# Antibody substitutions against the flavin prenyltransferase UbiX

Target, UbiX: MSVIIAITGASGIVLAERLIEELSKIKNIEIYTIISKNAENIMNYETFDIEKVRRLSGYIYREDELDAEISSSSFIADAMVIVPCSMKTLSSIANGFSDNLITRVAENILKLNKKLVVVPRDTPLSLNAIENMRKLKLQNALILPPNMAYYYKPKTVDDVTNFFVGKILDALGIENKLYERWKCQGFD

Starting Fv, with heavy chain (HC) and light chain (LC) each numbered sequentially: VH: QVQLVESGGGVVQPGRSLRLSCAASGFTVNEVRMHWVRQAPGKGLEWVAVIQPISGPTSYIESVKGRFTISRDNSKNTLYLQMNSLRVEDTAVYYCALVESYNGKLLINWGQGTLVTVSS VL: DVVMTQSPLSLAVTLGQPASISCRSTQSTPKDRLFYQYNWFQQRPGQSPRRLIYKISNRDSGVPDRFSGSESGTDFTLKISRVEAEDVGLYYCMQMRPSRWTFGQGTKVEIK

Structure prediction before any mutation:
Amino acid sequence: MSVIIAITGASGIVLAERLIEELSKIKNIEIYTIISKNAENIMNYETFDIEKVRRLSGYIYREDELDAEISSSSFIADAMVIVPCSMKTLSSIANGFSDNLITRVAENILKLNKKLVVVPRDTPLSLNAIENMRKLKLQNALILPPNMAYYYKPKTVDDVTNFFVGKILDALGIENKLYERWKCQGFD
Amino acid sequence: QVQLVESGGGVVQPGRSLRLSCAASGFTVNEVRMHWVRQAPGKGLEWVAVIQPISGPTSYIESVKGRFTISRDNSKNTLYLQMNSLRVEDTAVYYCALVESYNGKLLINWGQGTLVTVSS
Amino acid sequence: DVVMTQSPLSLAVTLGQPASISCRSTQSTPKDRLFYQYNWFQQRPGQSPRRLIYKISNRDSGVPDRFSGSESGTDFTLKISRVEAEDVGLYYCMQMRPSRWTFGQGTKVEIK
């Protein structure tokens, strides 16, 4: 399974680091990581281990590498996750603007009906952001905003991080036990 | 443990066809990237072809495009190389190889090779 | 197309002495190396290839520490700090892309 992880300039880049770490533990998952310039700027303000990401990724790219083979029709990944997804990246993909490696790969994923998971992060959301999420959903992207949930009774920041990474893994169809799942009351 | 066993090599005349097989165990051929690599007698390694996992896009070295076809049969867990319109310069030991990923490292496993000799 | 050029193509070394093999890529910029993997392979007589070095300088599992890899500019270097009898064989650099592998011509290493 070939998975592309795109890290863009929004709060929550730790989700990408943790996702890459979990994926790297699974045999036969090839990880292709793309890092935007704005994501590099976020690394100055948020805890993020760039050396771990470079070590655990099979391949790593910058967003300006427009001739990278992962943008080619001769190379087709099985899934793409944009985590976190900036409002700029969201808008570009929703409206078919393919000016960098991340948006070109996302366009190919959508064209070929491959799985695209988008983790949009902004608070509050503008009308334009909501409309762009709707447009991507109409193209069968999975929209997975990092909305808070407390039913698993988190005690640490890591518990919250693991919850969202677990949700992303669920979206990829990857079995995991990163969070306690909701149980139906009245059934054994 | 990963095991790859090539077969189907032999002596053939130019213009004829052969199909090489690579029987796999210890992994599922549909889930990994697989390659064919050849080595002419006394020469270096030359990459021939790749098949991507699942959806199966293929790529070939220019000298074999239109003549060779890489494929797999998931029910037999086997990789194939169909070689048509064989030429003397196709004479080589043919290896299959696979790429796995674990802990951020791409793991490469090779078969033992099978000899194809193209001569009149 | 990418070409990988090795030097020397043949190398005779006294047992216990160092050996060095260089490889040059026609893709010239250090920026391009972020998405290409460069490997070194050993092929002993009558055997399948075995990877020694991945990602330019990392030893593969079970590879003795006398083998090391480095880079300078467009050149990649494999070094053997002290050649042993078991090191006889062919050595290849390789650029690994998801849809294509490109090998150097090979370097034959022999004991004097």

Every structure and binding effect described here is a computational prediction, not a measurement.

## HC L106F

The HC L106F variant is likely to bind far more avidly than the starting design, which has no reliably modelled pose. In CDR-H3, F106 lies against target E30, G58 and Y59. Its broad, flat ring plausibly covers this strand-edge patch better than leucine can. This candidate becomes the baseline.

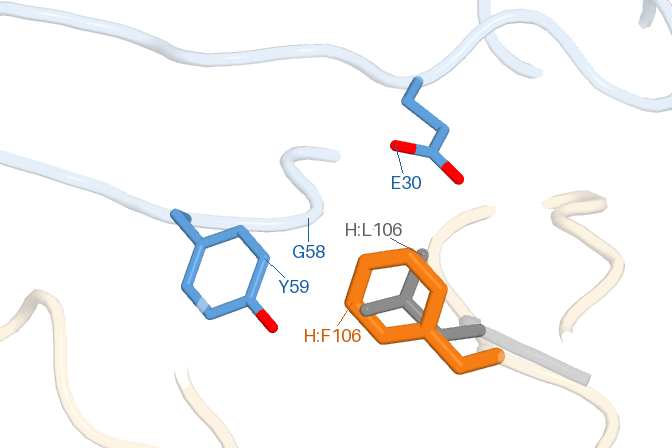
HC L106F beside target E30, G58 and Y59, with the old side chain gray, the new one orange and target residues blue. The close-ups each come from a single predicted structure, whose polar contacts are dashed; the discussion ignores those that don't recur across predictions.

## LC D32E

LC D32E likely makes the binder neither tighter nor looser. In CDR-L1, aspartate only grazes target R62, whereas the longer glutamate forms a salt bridge with target R54, and LC R33 now meets target E65. An exposed ion pair may barely repay the cost of shedding water. The baseline stands.

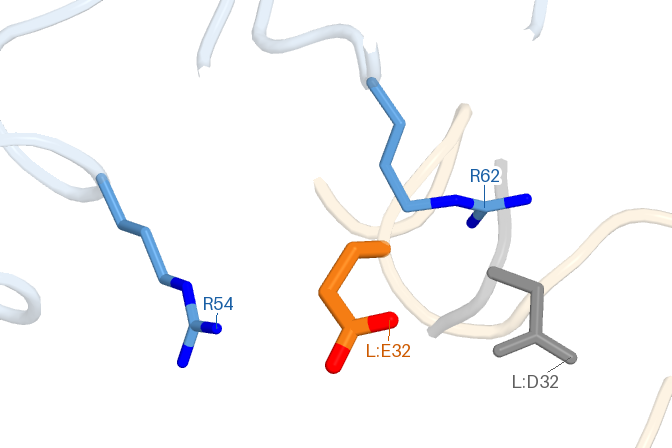
LC D32E with target R54 and R62, the old binder laid onto the new pose.

## HC G104S

The HC G104S variant is predicted to lose much of its affinity. This CDR-H3 glycine skims target S24, R55, L56 and S57, and with serine no dependable pose emerges. The loop may need glycine's small size or its unusual backbone angles, so G104 stays.

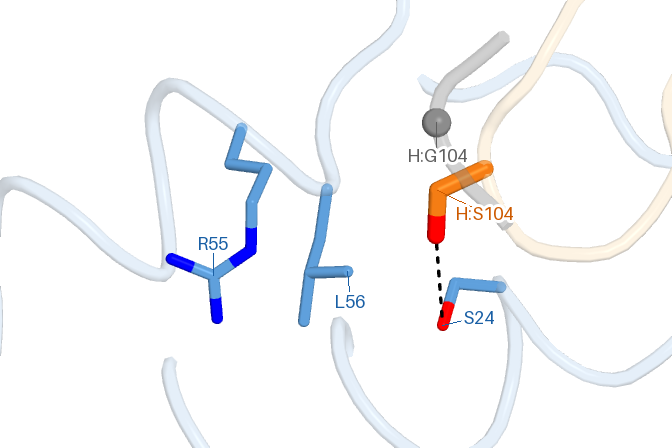
HC G104S with target S24, R55 and L56.

## HC F106P

Predicted binding for HC F106P is worse than the baseline's. Proline keeps none of the ring's contacts with target E30, G58 and Y59. HC P57 also leaves target I76, HC E100 leaves target N28, and HC S101 loses its hydrogen bond to target I29. The aromatic ring appears to seat its neighbours too, and is retained.

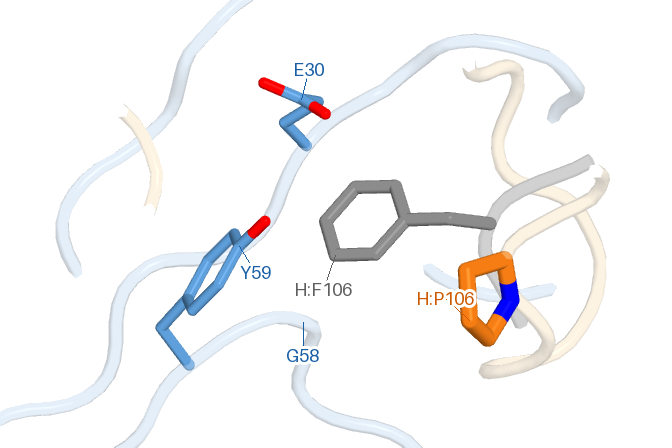
HC F106P with target E30, G58 and Y59.

## LC D32Y

Relative to the baseline, LC D32Y makes the modelled interaction neither stronger nor weaker. Tyrosine trades a glancing contact with target R62 for a hydrogen bond to target D67. Three residues here find different partners with similar results, suggesting a peripheral position. Aspartate remains.

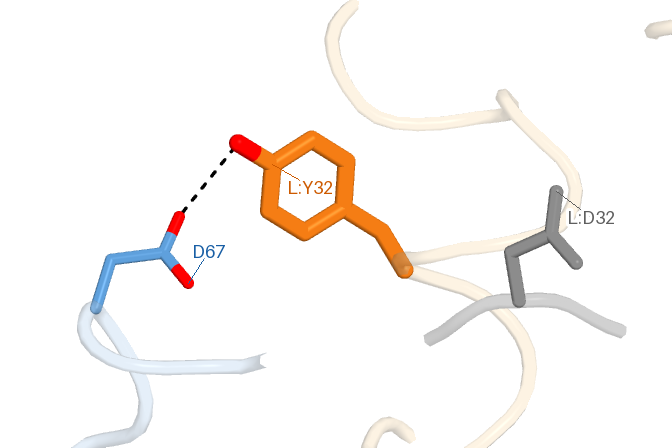
LC D32Y with target D67, the old binder laid onto the new pose.

## HC Y102P

With HC Y102P, the binder's predicted hold loosens sharply. The CDR-H3 tyrosine rests against target K25 and K27, whose long hydrocarbon stems suit an aromatic face. Proline removes that face and constrains the backbone, and either could explain why the pose becomes uncertain. Y102 is kept.

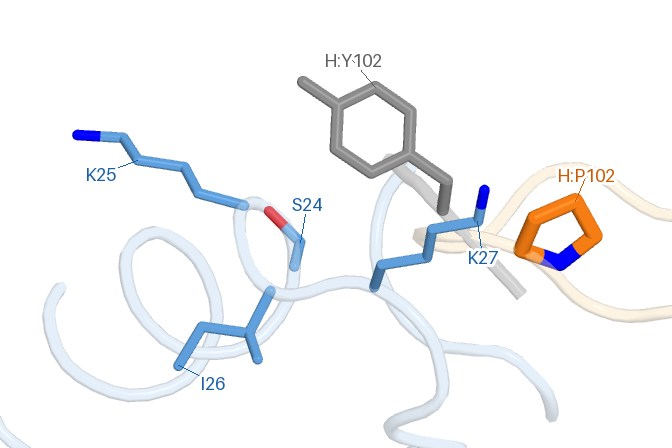
HC Y102P with target S24, K25, I26 and K27.

## LC F35D

The LC F35D variant is likely to bind about as well as the baseline. In CDR-L1, phenylalanine contacts target Y61, E65 and A68. Aspartate keeps only the Y61 packing and brings its negative charge near target E65. The contacts do not explain why this costs so little. The baseline is unchanged.

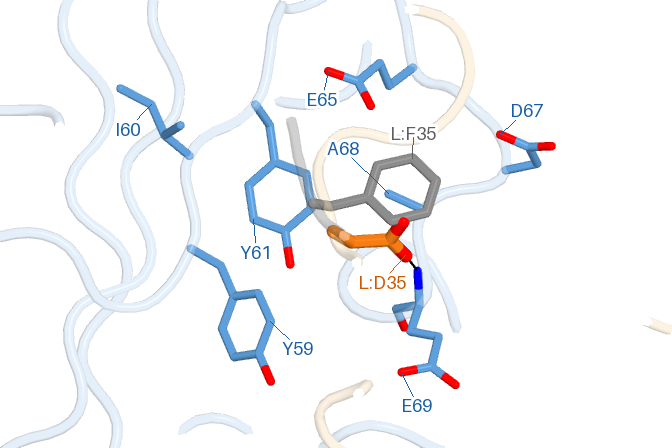
LC F35D with target Y59, Y61, E65 and A68 among the residues drawn.

## HC R33F

HC R33F likely makes a much looser binder. The CDR-H1 arginine forms a salt bridge with target E30 and a hydrogen bond with target Y32, both on a strand. Phenylalanine can supply neither, and no convincing pose remains. This site seems to need a charged hydrogen-bond donor, and R33 stays.

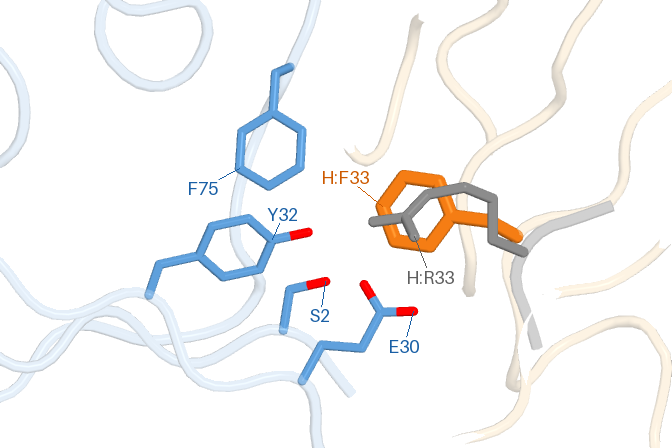
HC R33F with target S2, E30, Y32 and F75, the variant laid onto the earlier design's pose.

## HC P57A

The HC P57A variant is expected to gain affinity. In CDR-H2, alanine touches target I76 just as proline does, and HC S55 now joins it, although LC R97 loses its salt bridge to target E69. Releasing proline's constraint may let the loop settle around the isoleucine. The baseline now carries HC L106F + HC P57A.

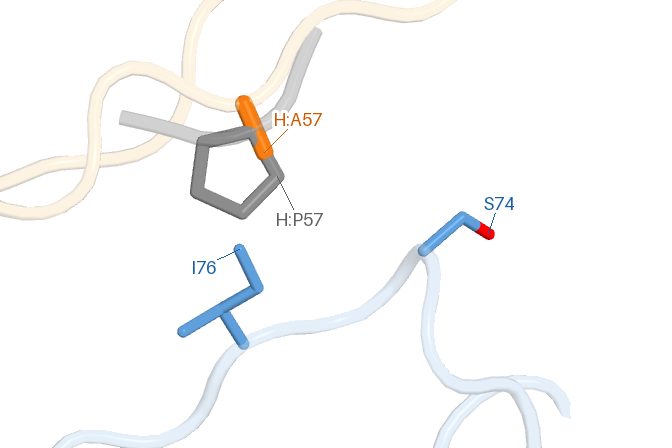
HC P57A with target S74 and I76.

## HC S55K

Predicted binding for HC S55K falls below the baseline's. Serine fits against target I76, whereas lysine places a positive charge near target K114. The neighbouring HC I54 also loses target M1 and D78. Repulsion and a disturbed CDR-H2 may both contribute, and serine is retained.

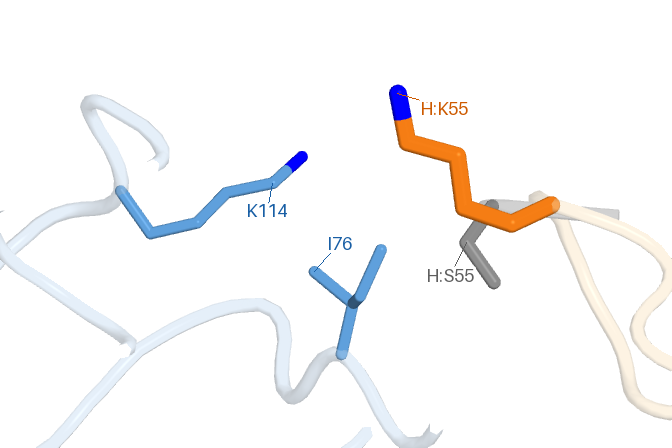
HC S55K with target I76 and K114.

## LC P98N

LC P98N makes the modelled interaction far weaker. This CDR-L3 proline nestles among three aromatics, target Y32, Y59 and F75. With asparagine, the binder has no well-defined placement. Proline probably supplies both a nonpolar surface for those rings and a fixed loop shape, so it stays.

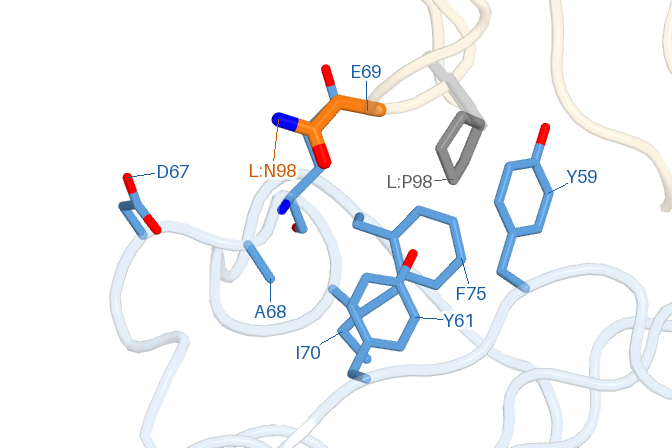
LC P98N with target Y59, Y61, E69 and F75 among the residues drawn, the variant laid onto the earlier design's pose.

## HC S55G

With HC S55G, the predicted hold loosens greatly. Glycine gives up the contact with target I76, and HC I54 again loses target M1 and D78. Since glycine is uncharged, repulsion cannot be the whole story at this position. Serine, which is kept, seems to hold CDR-H2 in a shape that neither replacement supports.

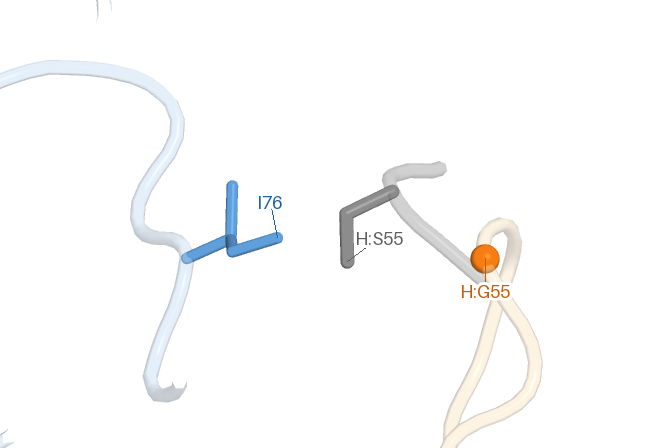
HC S55G with target I76.

## HC S101P

The HC S101P variant is likely to bind far less avidly than the baseline. In CDR-H3, serine hydrogen-bonds through its backbone to target N28 and also bonds to the backbone of target I29. Proline has neither an amide hydrogen nor a hydroxyl, which probably explains why no trustworthy pose is found. S101 remains.

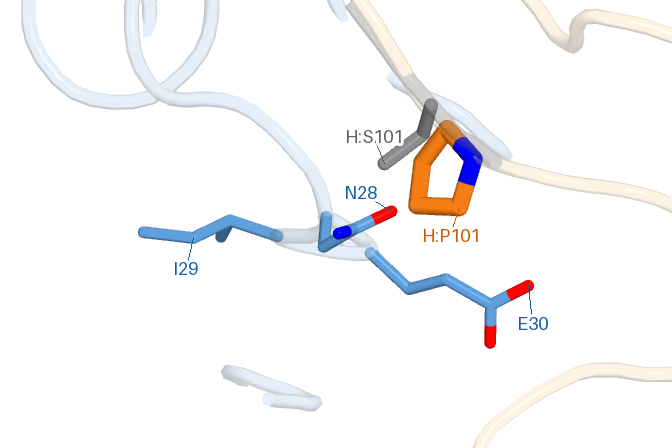
HC S101P with target N28, I29 and E30.

## LC S99I

LC S99I likely makes a tighter binder. In CDR-L3, isoleucine keeps serine's backbone hydrogen bond to target E69 and adds packing against target E69, S74 and F75. HC Q52 gains hydrogen bonds to the backbone of target S74 and I76, and LC R97 recovers its salt bridge to target E69. The branched nonpolar side chain seems to fill unused space and steady both chains. It joins the baseline.

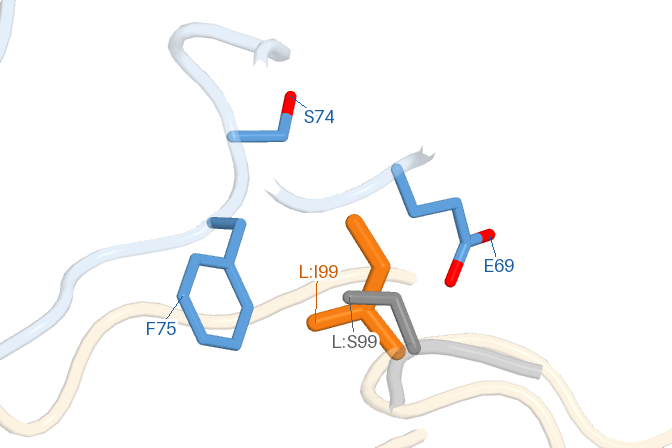
LC S99I with target E69, S74 and F75.

## LC F35A

The LC F35A variant is expected to keep the baseline's affinity. Alanine loses the ring's contact with target E65, still touches target Y61, and gains a backbone-to-backbone hydrogen bond with target I60. Together with the aspartate candidate, this suggests the ring is dispensable. With no gain, F35 stays.

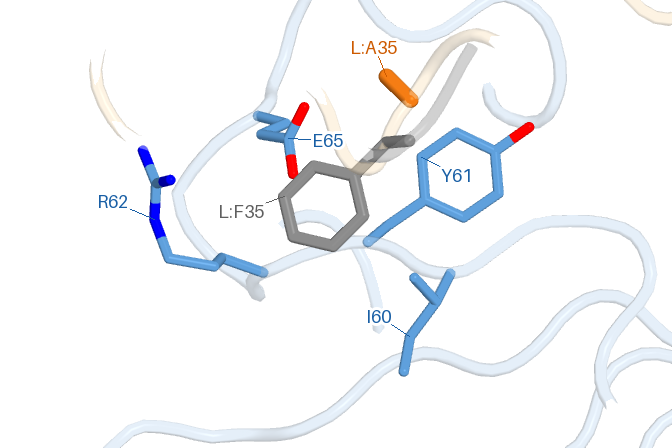
LC F35A with target I60, Y61, R62 and E65.

## HC G104A

Predicted binding for HC G104A is poorer than the baseline's. The added methyl meets target L56, where glycine only brushes the surface, but HC V32 loses its contact with target N28. As with serine, even a small side chain seems to displace the binder. Glycine is retained.

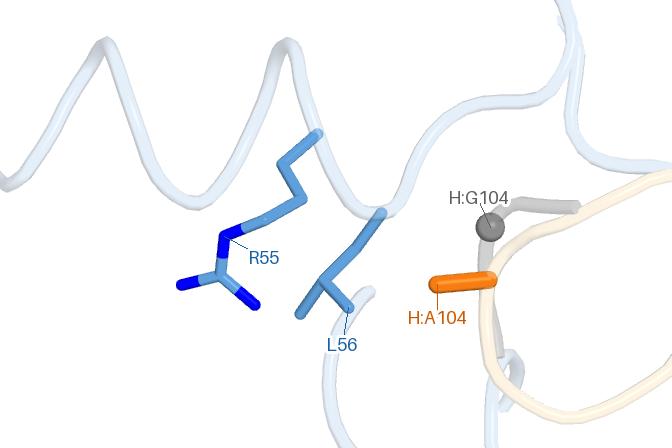
HC G104A with target R55 and L56.

## The final design

The best design overall is HC L106F + HC P57A + LC S99I. It is predicted to bind far better than the start, with a well-defined interface.

Final sequence: VH: QVQLVESGGGVVQPGRSLRLSCAASGFTVNEVRMHWVRQAPGKGLEWVAVIQPISGATSYIESVKGRFTISRDNSKNTLYLQMNSLRVEDTAVYYCALVESYNGKFLINWGQGTLVTVSS VL: DVVMTQSPLSLAVTLGQPASISCRSTQSTPKDRLFYQYNWFQQRPGQSPRRLIYKISNRDSGVPDRFSGSESGTDFTLKISRVEAEDVGLYYCMQMRPIRWTFGQGTKVEIK

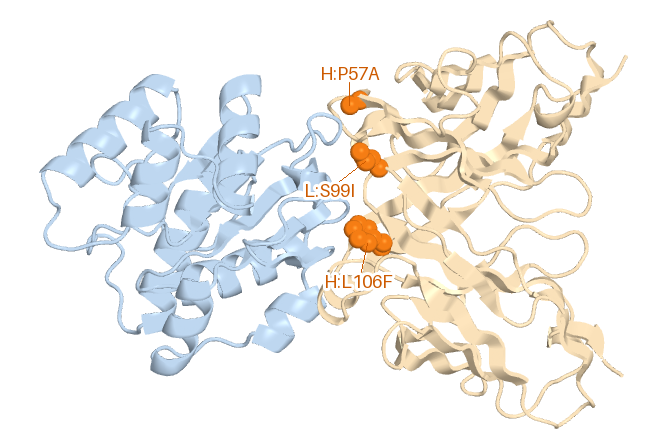
The whole final complex, with the target pale blue, the binder pale orange and side chains that differ from the start as orange spheres.

## What UbiX wants from a binder

The predictions favor an aromatic ring at HC 106 over target E30, G58 and Y59, with arginine at HC 33 pairing with target E30 and Y32. The rest of CDR-H3 does best with serine at HC 101 bonding to target N28 and I29, tyrosine at HC 102 against target K25 and K27, and glycine at HC 104.

Around target F75 and I76, the predictions favor compact, largely nonpolar packing: proline at LC 98, isoleucine at LC 99, serine at HC 55 and alanine at HC 57. LC 32 and LC 35 tolerate varied side chains, and new polar contacts there bring no predicted gain.

The substitutions to avoid are proline at HC 101, 102 or 106, even a small side chain at HC 104, lysine or glycine at HC 55, phenylalanine in place of HC R33, and a polar amide in place of LC P98.